A glutamate sits among leucines and an isoleucine on one helix of Helicobacter polyamine aminopropyltransferase, a charge in the middle of a greasy surface. This site, with a neighbouring helix and strand, was the target for a nanobody. The structures and binding effects described here may be plausible, but all were computed and none measured.

Target: MWITKNYNEKFQQEYKIESKLLEASGIKHHLEIFNSQAFENIALIDDKILLKTMLPLQSELLAHISACSHKNPKKILIAGSFNLEIAFEFLRHSDLKVDFLQFDLKILESLISFFPHYQSVMQDKRFTLIPQQKEEFLQQNQTKTNFYDIIILENKTDFKAYESLLGEDGILVTKSPHLILETTEVKKQLELLDESFRVKMPFYIPMSLDIQDFYLFASKRFHPTADIMLQRADMLENLEYYHANLHLAAFVIPKEMRNTLFGAIRN

Starting nanobody: EVQLVESGGGLVQAGGSLRLSCVASGIDEFQISFAWYRQPPGNERDWVATIFSDFILYADSVKGRFTVSRDNAKNTLYLQMNSLEPEDTATYYCWDFNEDIWGQGTLVTVSS

Modelled complex:
Amino acid sequence: MWITKNYNEKFQQEYKIESKLLEASGIKHHLEIFNSQAFENIALIDDKILLKTMLPLQSELLAHISACSHKNPKKILIAGSFNLEIAFEFLRHSDLKVDFLQFDLKILESLISFFPHYQSVMQDKRFTLIPQQKEEFLQQNQTKTNFYDIIILENKTDFKAYESLLGEDGILVTKSPHLILETTEVKKQLELLDESFRVKMPFYIPMSLDIQDFYLFASKRFHPTADIMLQRADMLENLEYYHANLHLAAFVIPKEMRNTLFGAIRN
Amino acid sequence: EVQLVESGGGLVQAGGSLRLSCVASGIDEFQISFAWYRQPPGNERDWVATIFSDFILYADSVKGRFTVSRDNAKNTLYLQMNSLEPEDTATYYCWDFNEDIWGQGTLVTVSS
């Protein structure tokens, strides 16, 4: 049996499954969880896919690219995501606090028993789950009393609303359109990033099987390759994928994409 | 059919305490995840607290003053509110986010 992930009307990916383990409808999202020989478990959440055995690749790069680009990060926000593994990876850094904004708790609750790190993240005192809608959360933080050093946004449509929550040296990592299939849309999103960002660079998750694993790195101060904190990167233990060279490689994009994005990228 | 009924609201002086109850009916198992919200007069609804599986979460504005508890035998969720302030004046709602069902609300008025 195969499940289909649609990218658009003209392109889709199929994943082989053995059986369906769970189906749940939340407030805004629909979840199916499958057993898979290739990936152990597959979670399909609307049009997004979580491949259990591949989850460390994405999660390690998202957390450590940003955490090792900032000189002294303290407070992290993750929004637009059901992937608590990203929080797990940030929490490898002993002095970080992680806020996770997720309103649809029924979906998140259904995932906890299938992804073992989810339980340990929920029990970590440095982790805070914020069960609020985006609009409510942003309104309550209008005073900017709790600025974030790093924001990870797994939703490409909302980044403008989150820019105001960044601290002075803040880094925003937001979901990007596909660098090859949607390069013109990537250019538009780079141009929409606030002018206070001195660095605006696309990156990808090398070797990812998820066709949506493209991101924009926007930074008010730190450059992700020139300012990489090598000692911090080297001190991370028991990683499967992330290391300094892979961090640097994630920002190396094909020549045609560089040409098309000229003038919108800010190195 | 799940129904939620809040009770325990009323008038209380600043610095006082009040306990709200939310009784759920029409459920097979009380390990339903719930939230407390409040709506101050003339304002938007604010998140107060959430019970989520084995975890309890609080908004910063109530942390340390409010406590959520449950009685599974009575299908009842409680909100213990201590050190009440006039800014806590609101209609308090219980929300079952698994069923997307709200109660009718109970009014809490904190006088100075």

Residues are numbered sequentially along each chain, not by an antibody scheme. The glutamate, target Glu109, began with a hydrogen bond to binder Ser33 in CDR1. The binder's CDR2 and CDR3 supplied mostly hydrophobic contacts, while its framework Trp47 lay against target Pro131 and Gln132. Each candidate was compared with the parent, the best design up to that point.

The first mutation, p.Phe52Val in CDR2, ranked far worse. Binder Phe52 had nestled among target Leu105, Leu108, Glu109, Ile112, Met122 and Leu129, and with valine no reliable complex could be modelled. Valine is hydrophobic too, but was probably too short to span this patch.

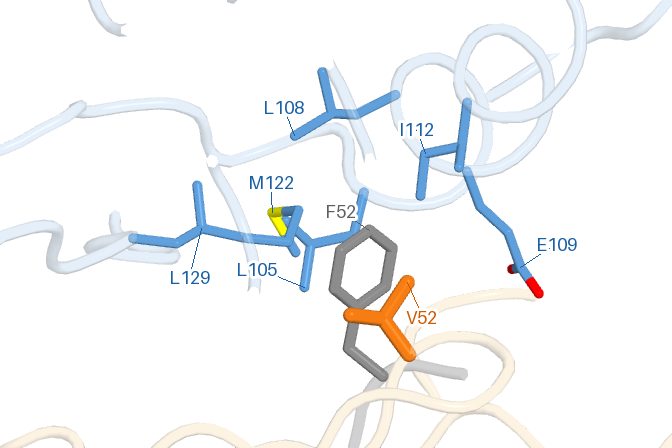
Binder p.Phe52Val near target Leu105, Ile112 and Leu129, with the old side chain gray, the new one orange and target residues blue. In every panel, a dashed line is a polar contact in that particular model; some don't hold up in repeat predictions, and the text doesn't count them.

Also in CDR2, p.Phe55Trp was predicted to be tolerated, ranking about level with the parent. The phenylalanine had rested on target Met122 and Gln123. The indole kept Met122 and exchanged Gln123 for Ile112 and Gln119, while binder Ser33 lost its bond to Glu109. The changes may have cancelled, and the parent stayed.

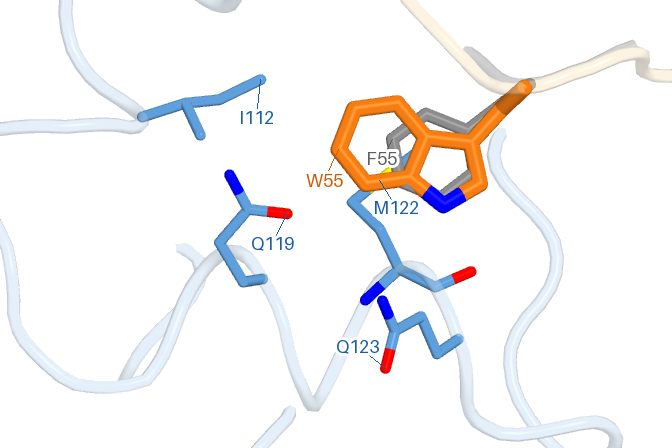
Binder p.Phe55Trp with target Ile112, Gln119, Met122 and Gln123.

The p.Phe52Glu candidate was a much poorer predicted binder. The ring's contacts gave way to an uncertain placement, plausibly because a carboxylate is costly to bury among leucines, especially beside target Glu109.

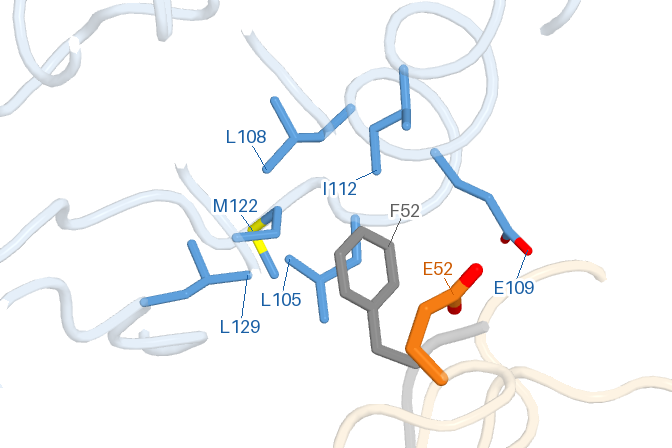
Binder p.Phe52Glu, overlaid on the parent's pose, near target Leu105, Glu109 and Leu129.

In CDR3, p.Trp95Leu ranked worse. The tryptophan had covered the target loop residues Ile27 and Phe103, whereas the leucine version had no dependable pose. A broad, flat ring presumably suited that pair better than a smaller branched chain.

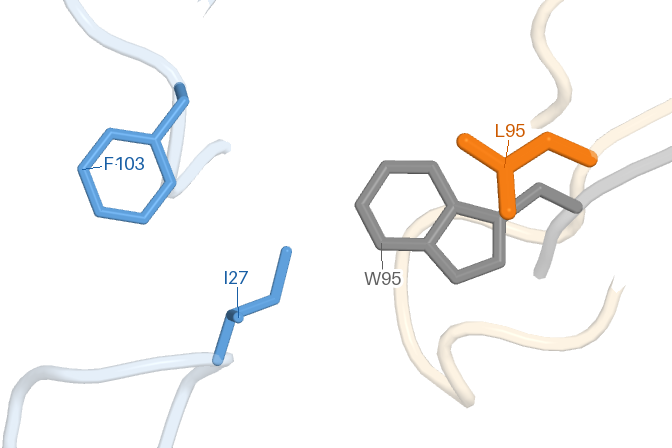
Binder p.Trp95Leu with target Ile27 and Phe103.

With p.Phe52Asn came a large predicted loss. No convincing arrangement replaced the ring's hold on the hydrophobic patch. Asparagine is uncharged, so charge alone could not explain the sensitivity of this position.

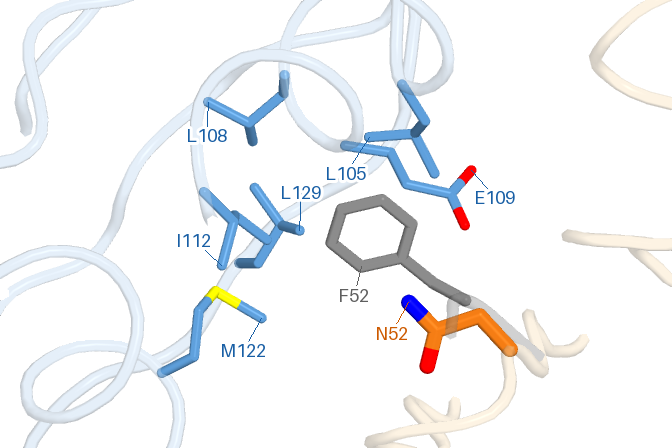
Binder p.Phe52Asn, superposed on the parent's pose, near target Leu108, Ile112 and Met122.

The CDR1 mutation p.Ser33Lys was computed to be strongly unfavorable. On paper, lysine could have turned the serine's hydrogen bond with target Glu109 into a salt bridge, but the binder could not be placed with confidence. There may have been too little room for a long side chain.

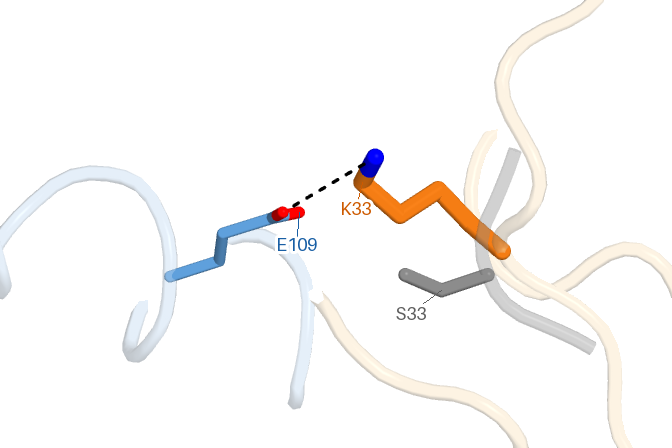
Binder p.Ser33Lys with target Glu109.

Next, p.Phe97Tyr in CDR3 ranked far better. Phenylalanine had leaned on target Leu105 alone; tyrosine kept that contact, added Lys106 and formed a hydrogen bond to Glu109. The hydroxyl seemingly gave the glutamate a partner at no cost in hydrophobic contact. This candidate became the parent.

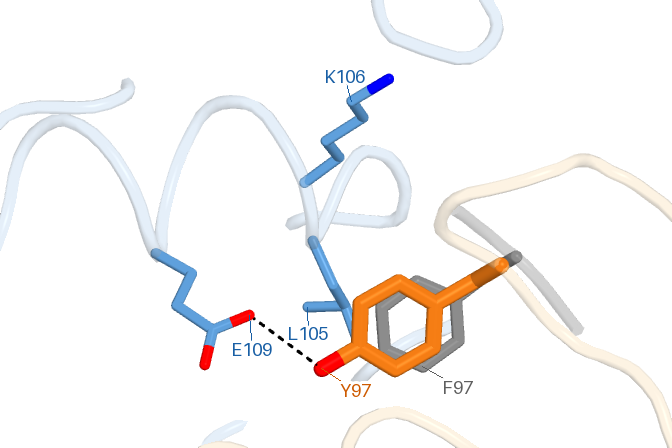
Binder p.Phe97Tyr with target Leu105, Lys106 and Glu109.

On the Tyr97 background, p.Phe55Trp was a poorer predicted binder than its parent. The indole retained target Met122 and Gln123 and added Gln119, but did not reach Ile112 this time. The contacts offered no clear reason for the drop, and the same mutation had now fared differently in two parents.

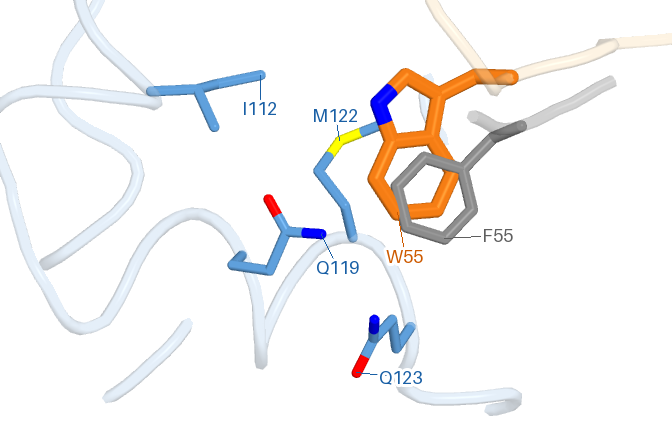
Binder p.Phe55Trp on the Tyr97 parent, with target Ile112, Gln119, Met122 and Gln123.

The mutation p.Ser33Ile was computed to be unfavorable. In this parent the serine only grazed target Glu109, and isoleucine settled against Leu105 instead. Binder Tyr97 gained Ile27 and a bond to the Phe103 backbone, and binder Asp46 met Gln140. However, binder Phe52 let go of Leu108 and Ile112, and Trp47 lost a backbone hydrogen bond with target Glu136. As with lysine, extra bulk may have disturbed the fit nearby.

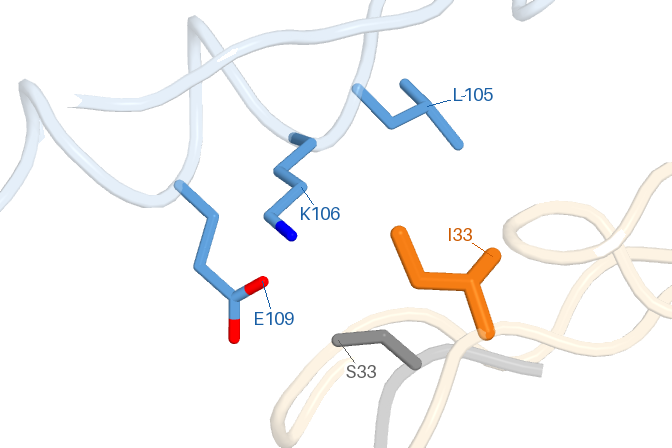
Binder p.Ser33Ile with target Leu105, Lys106 and Glu109.

For p.Phe55Val, the predicted loss was large. The ring had lain on target Met122 and Gln123, and without it the model settled on no trustworthy pose. Since tryptophan had been far less disruptive, valine probably lacked the necessary reach or flat surface.

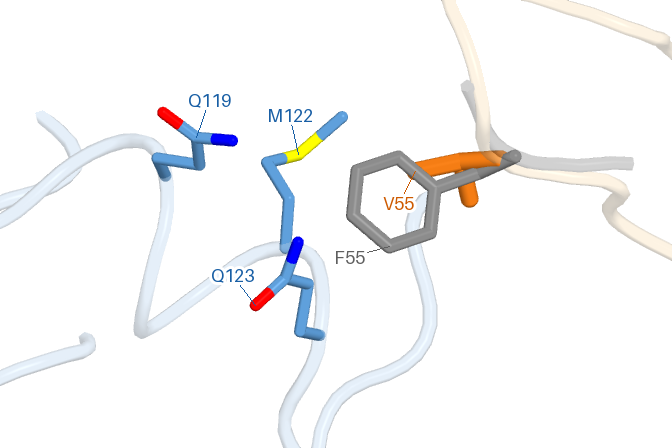
Binder p.Phe55Val with target Gln119, Met122 and Gln123.

In CDR1, p.Phe34Met was predicted to be severely damaging. Neither residue made lasting contact with the target, so contacts did not explain this. The position usually faces into a nanobody's core, where the ring may have supported the binding loops.

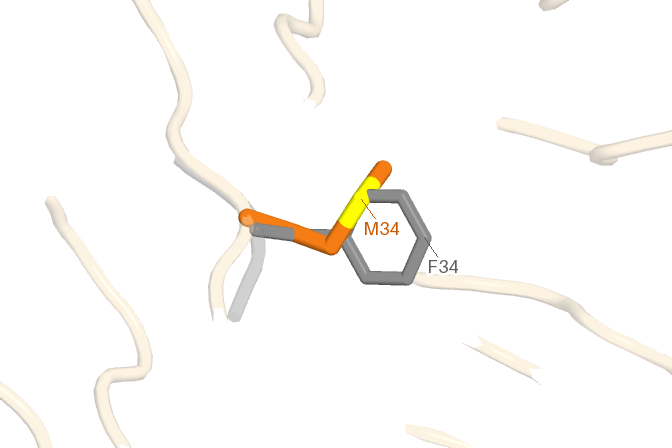
Binder p.Phe34Met, with no target residue close enough to draw.

The p.Phe52Tyr candidate ranked far worse. The pose shifted, and of the phenylalanine's target partners tyrosine kept only Leu105. Binder Phe55 also lost Gln123, Trp95 lost Ile27, and Trp47 lost its bond with Glu136. The same hydroxyl that had found a partner at position 97 apparently could not be accommodated in this snug patch.

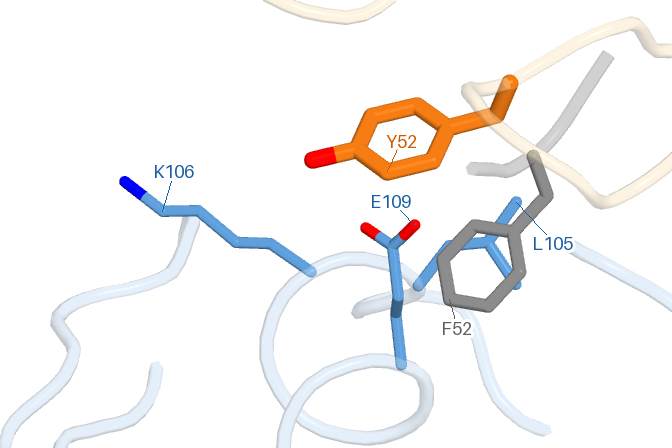
Binder p.Phe52Tyr, with the parent laid onto the new pose, near target Leu105, Lys106 and Glu109.

In CDR2, p.Leu57Phe brought a predicted gain. Leucine had touched target Leu129 and Pro131; phenylalanine gave up the proline but spread over Met122 and the strand residues Phe127, Thr128 and Leu129. In the binder framework, Tyr37 bonded to the Pro131 backbone, Asp46 met Gln140, and Trp47 gained Thr128 while losing its Glu136 bond. The larger ring probably filled the space between helix and strand more fully. It was carried forward with Tyr97 in the new parent.

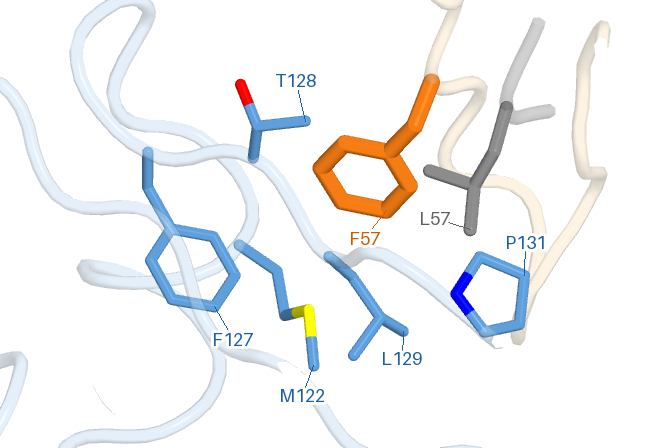
Binder p.Leu57Phe with target Met122, Phe127, Thr128, Leu129 and Pro131.

The mutation p.Phe55His left the ranking essentially unchanged. Histidine stayed on target Met122 and traded the Gln123 contact for a hydrogen bond to Gln119, while binder Asp60 formed a salt bridge with target Lys75. A polar ring could apparently serve here, but the parent kept its phenylalanine.

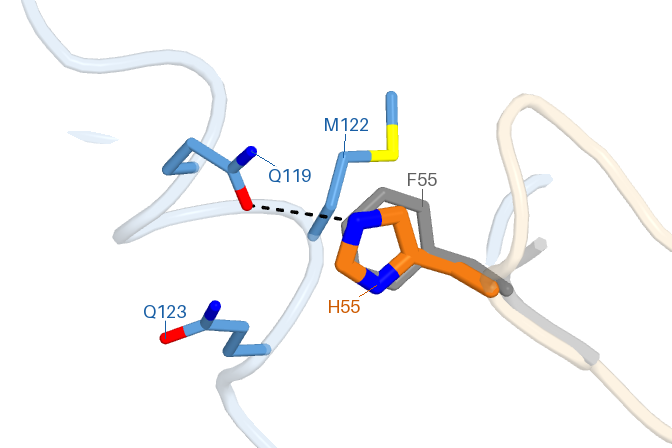
Binder p.Phe55His with target Gln119, Met122 and Gln123.

Then p.Phe52Ser was computed to be highly unfavorable. Where the ring had bridged the target's helices and strand, serine yielded no credible docking. So small and polar a residue would presumably leave the patch uncovered.

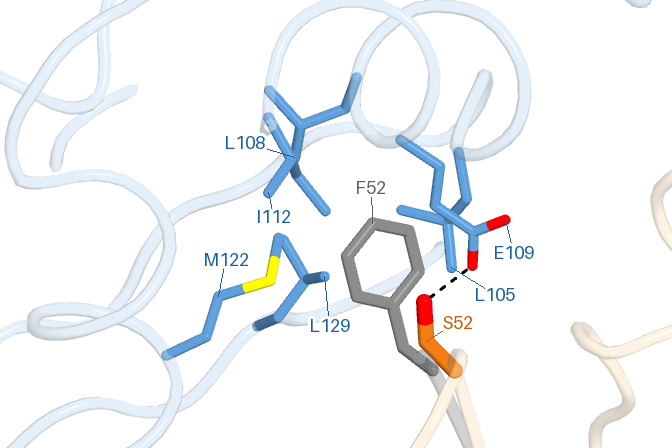
Binder p.Phe52Ser with target Leu105, Leu108, Ile112 and Leu129.

With p.Phe57Asn, the candidate ranked far below the parent. Asparagine made a hydrogen bond to the backbone of target Leu129 but gave up the packing from Met122 across the strand. That bond seemed poor compensation for the hydrophobic cover that phenylalanine, and to a lesser degree leucine, had provided.

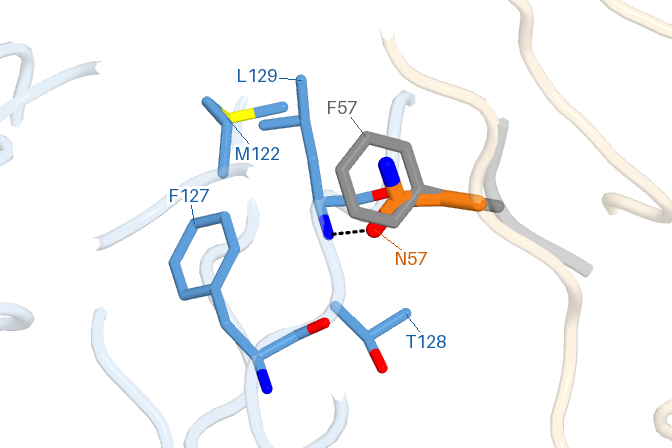
Binder p.Phe57Asn with target Met122, Phe127, Thr128 and Leu129.

In CDR3, p.Asn98Glu was predicted to be tolerated, with no real change in rank. Asparagine had only brushed target Lys106 and Glu109, and the new carboxylate sat close to the like charge of Glu109. Solvent may have softened the repulsion at this edge of the interface. The mutation was not kept.

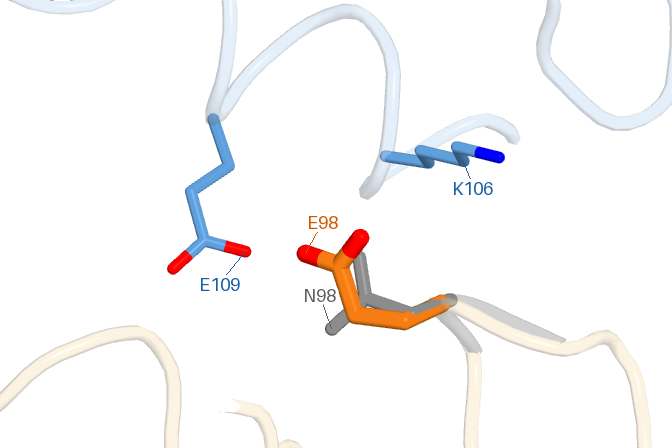
Binder p.Asn98Glu with target Lys106 and Glu109.

The best design therefore carried p.Phe97Tyr and p.Leu57Phe. It ranked far better than the starting nanobody, and its interface was predicted with confidence.

Final nanobody: EVQLVESGGGLVQAGGSLRLSCVASGIDEFQISFAWYRQPPGNERDWVATIFSDFIFYADSVKGRFTVSRDNAKNTLYLQMNSLEPEDTATYYCWDYNEDIWGQGTLVTVSS

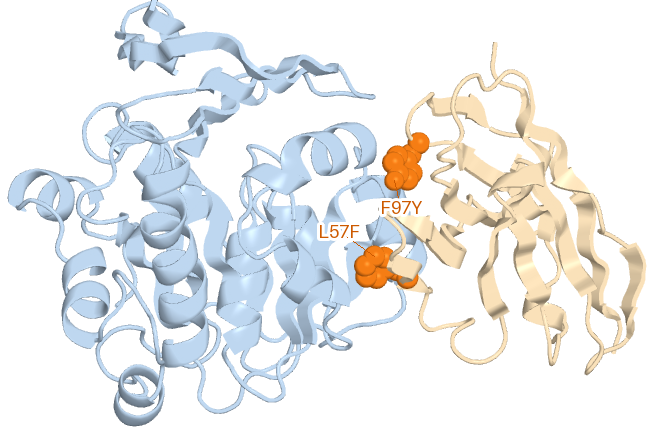
The final complex, with the target pale blue, the binder pale orange and the side chains of p.Leu57Phe and p.Phe97Tyr as orange spheres.

For this target, the predictions favored aromatic rings fitted closely to a hydrophobic surface. Binder position 52 wanted phenylalanine against the patch running from target Leu105 to Leu129, and smaller, polar, charged and even tyrosine replacements all ranked far worse. Position 57 did best with phenylalanine between target Met122 and the strand, and position 95 preferred tryptophan to leucine over Ile27 and Phe103. Position 55 favored a ring on Met122, with phenylalanine and histidine comparable and tryptophan no better. Target Glu109 was best served by a tyrosine at binder position 97, joined in the final model by a hydrogen bond from binder Ser53, while framework Trp47 and Tyr37 held the region around target Pro131.

The predictions argued against enlarging binder Ser33, changing Phe34 merely because it lay off the interface, or trading a well-seated ring for a short side chain, even one that gained a hydrogen bond.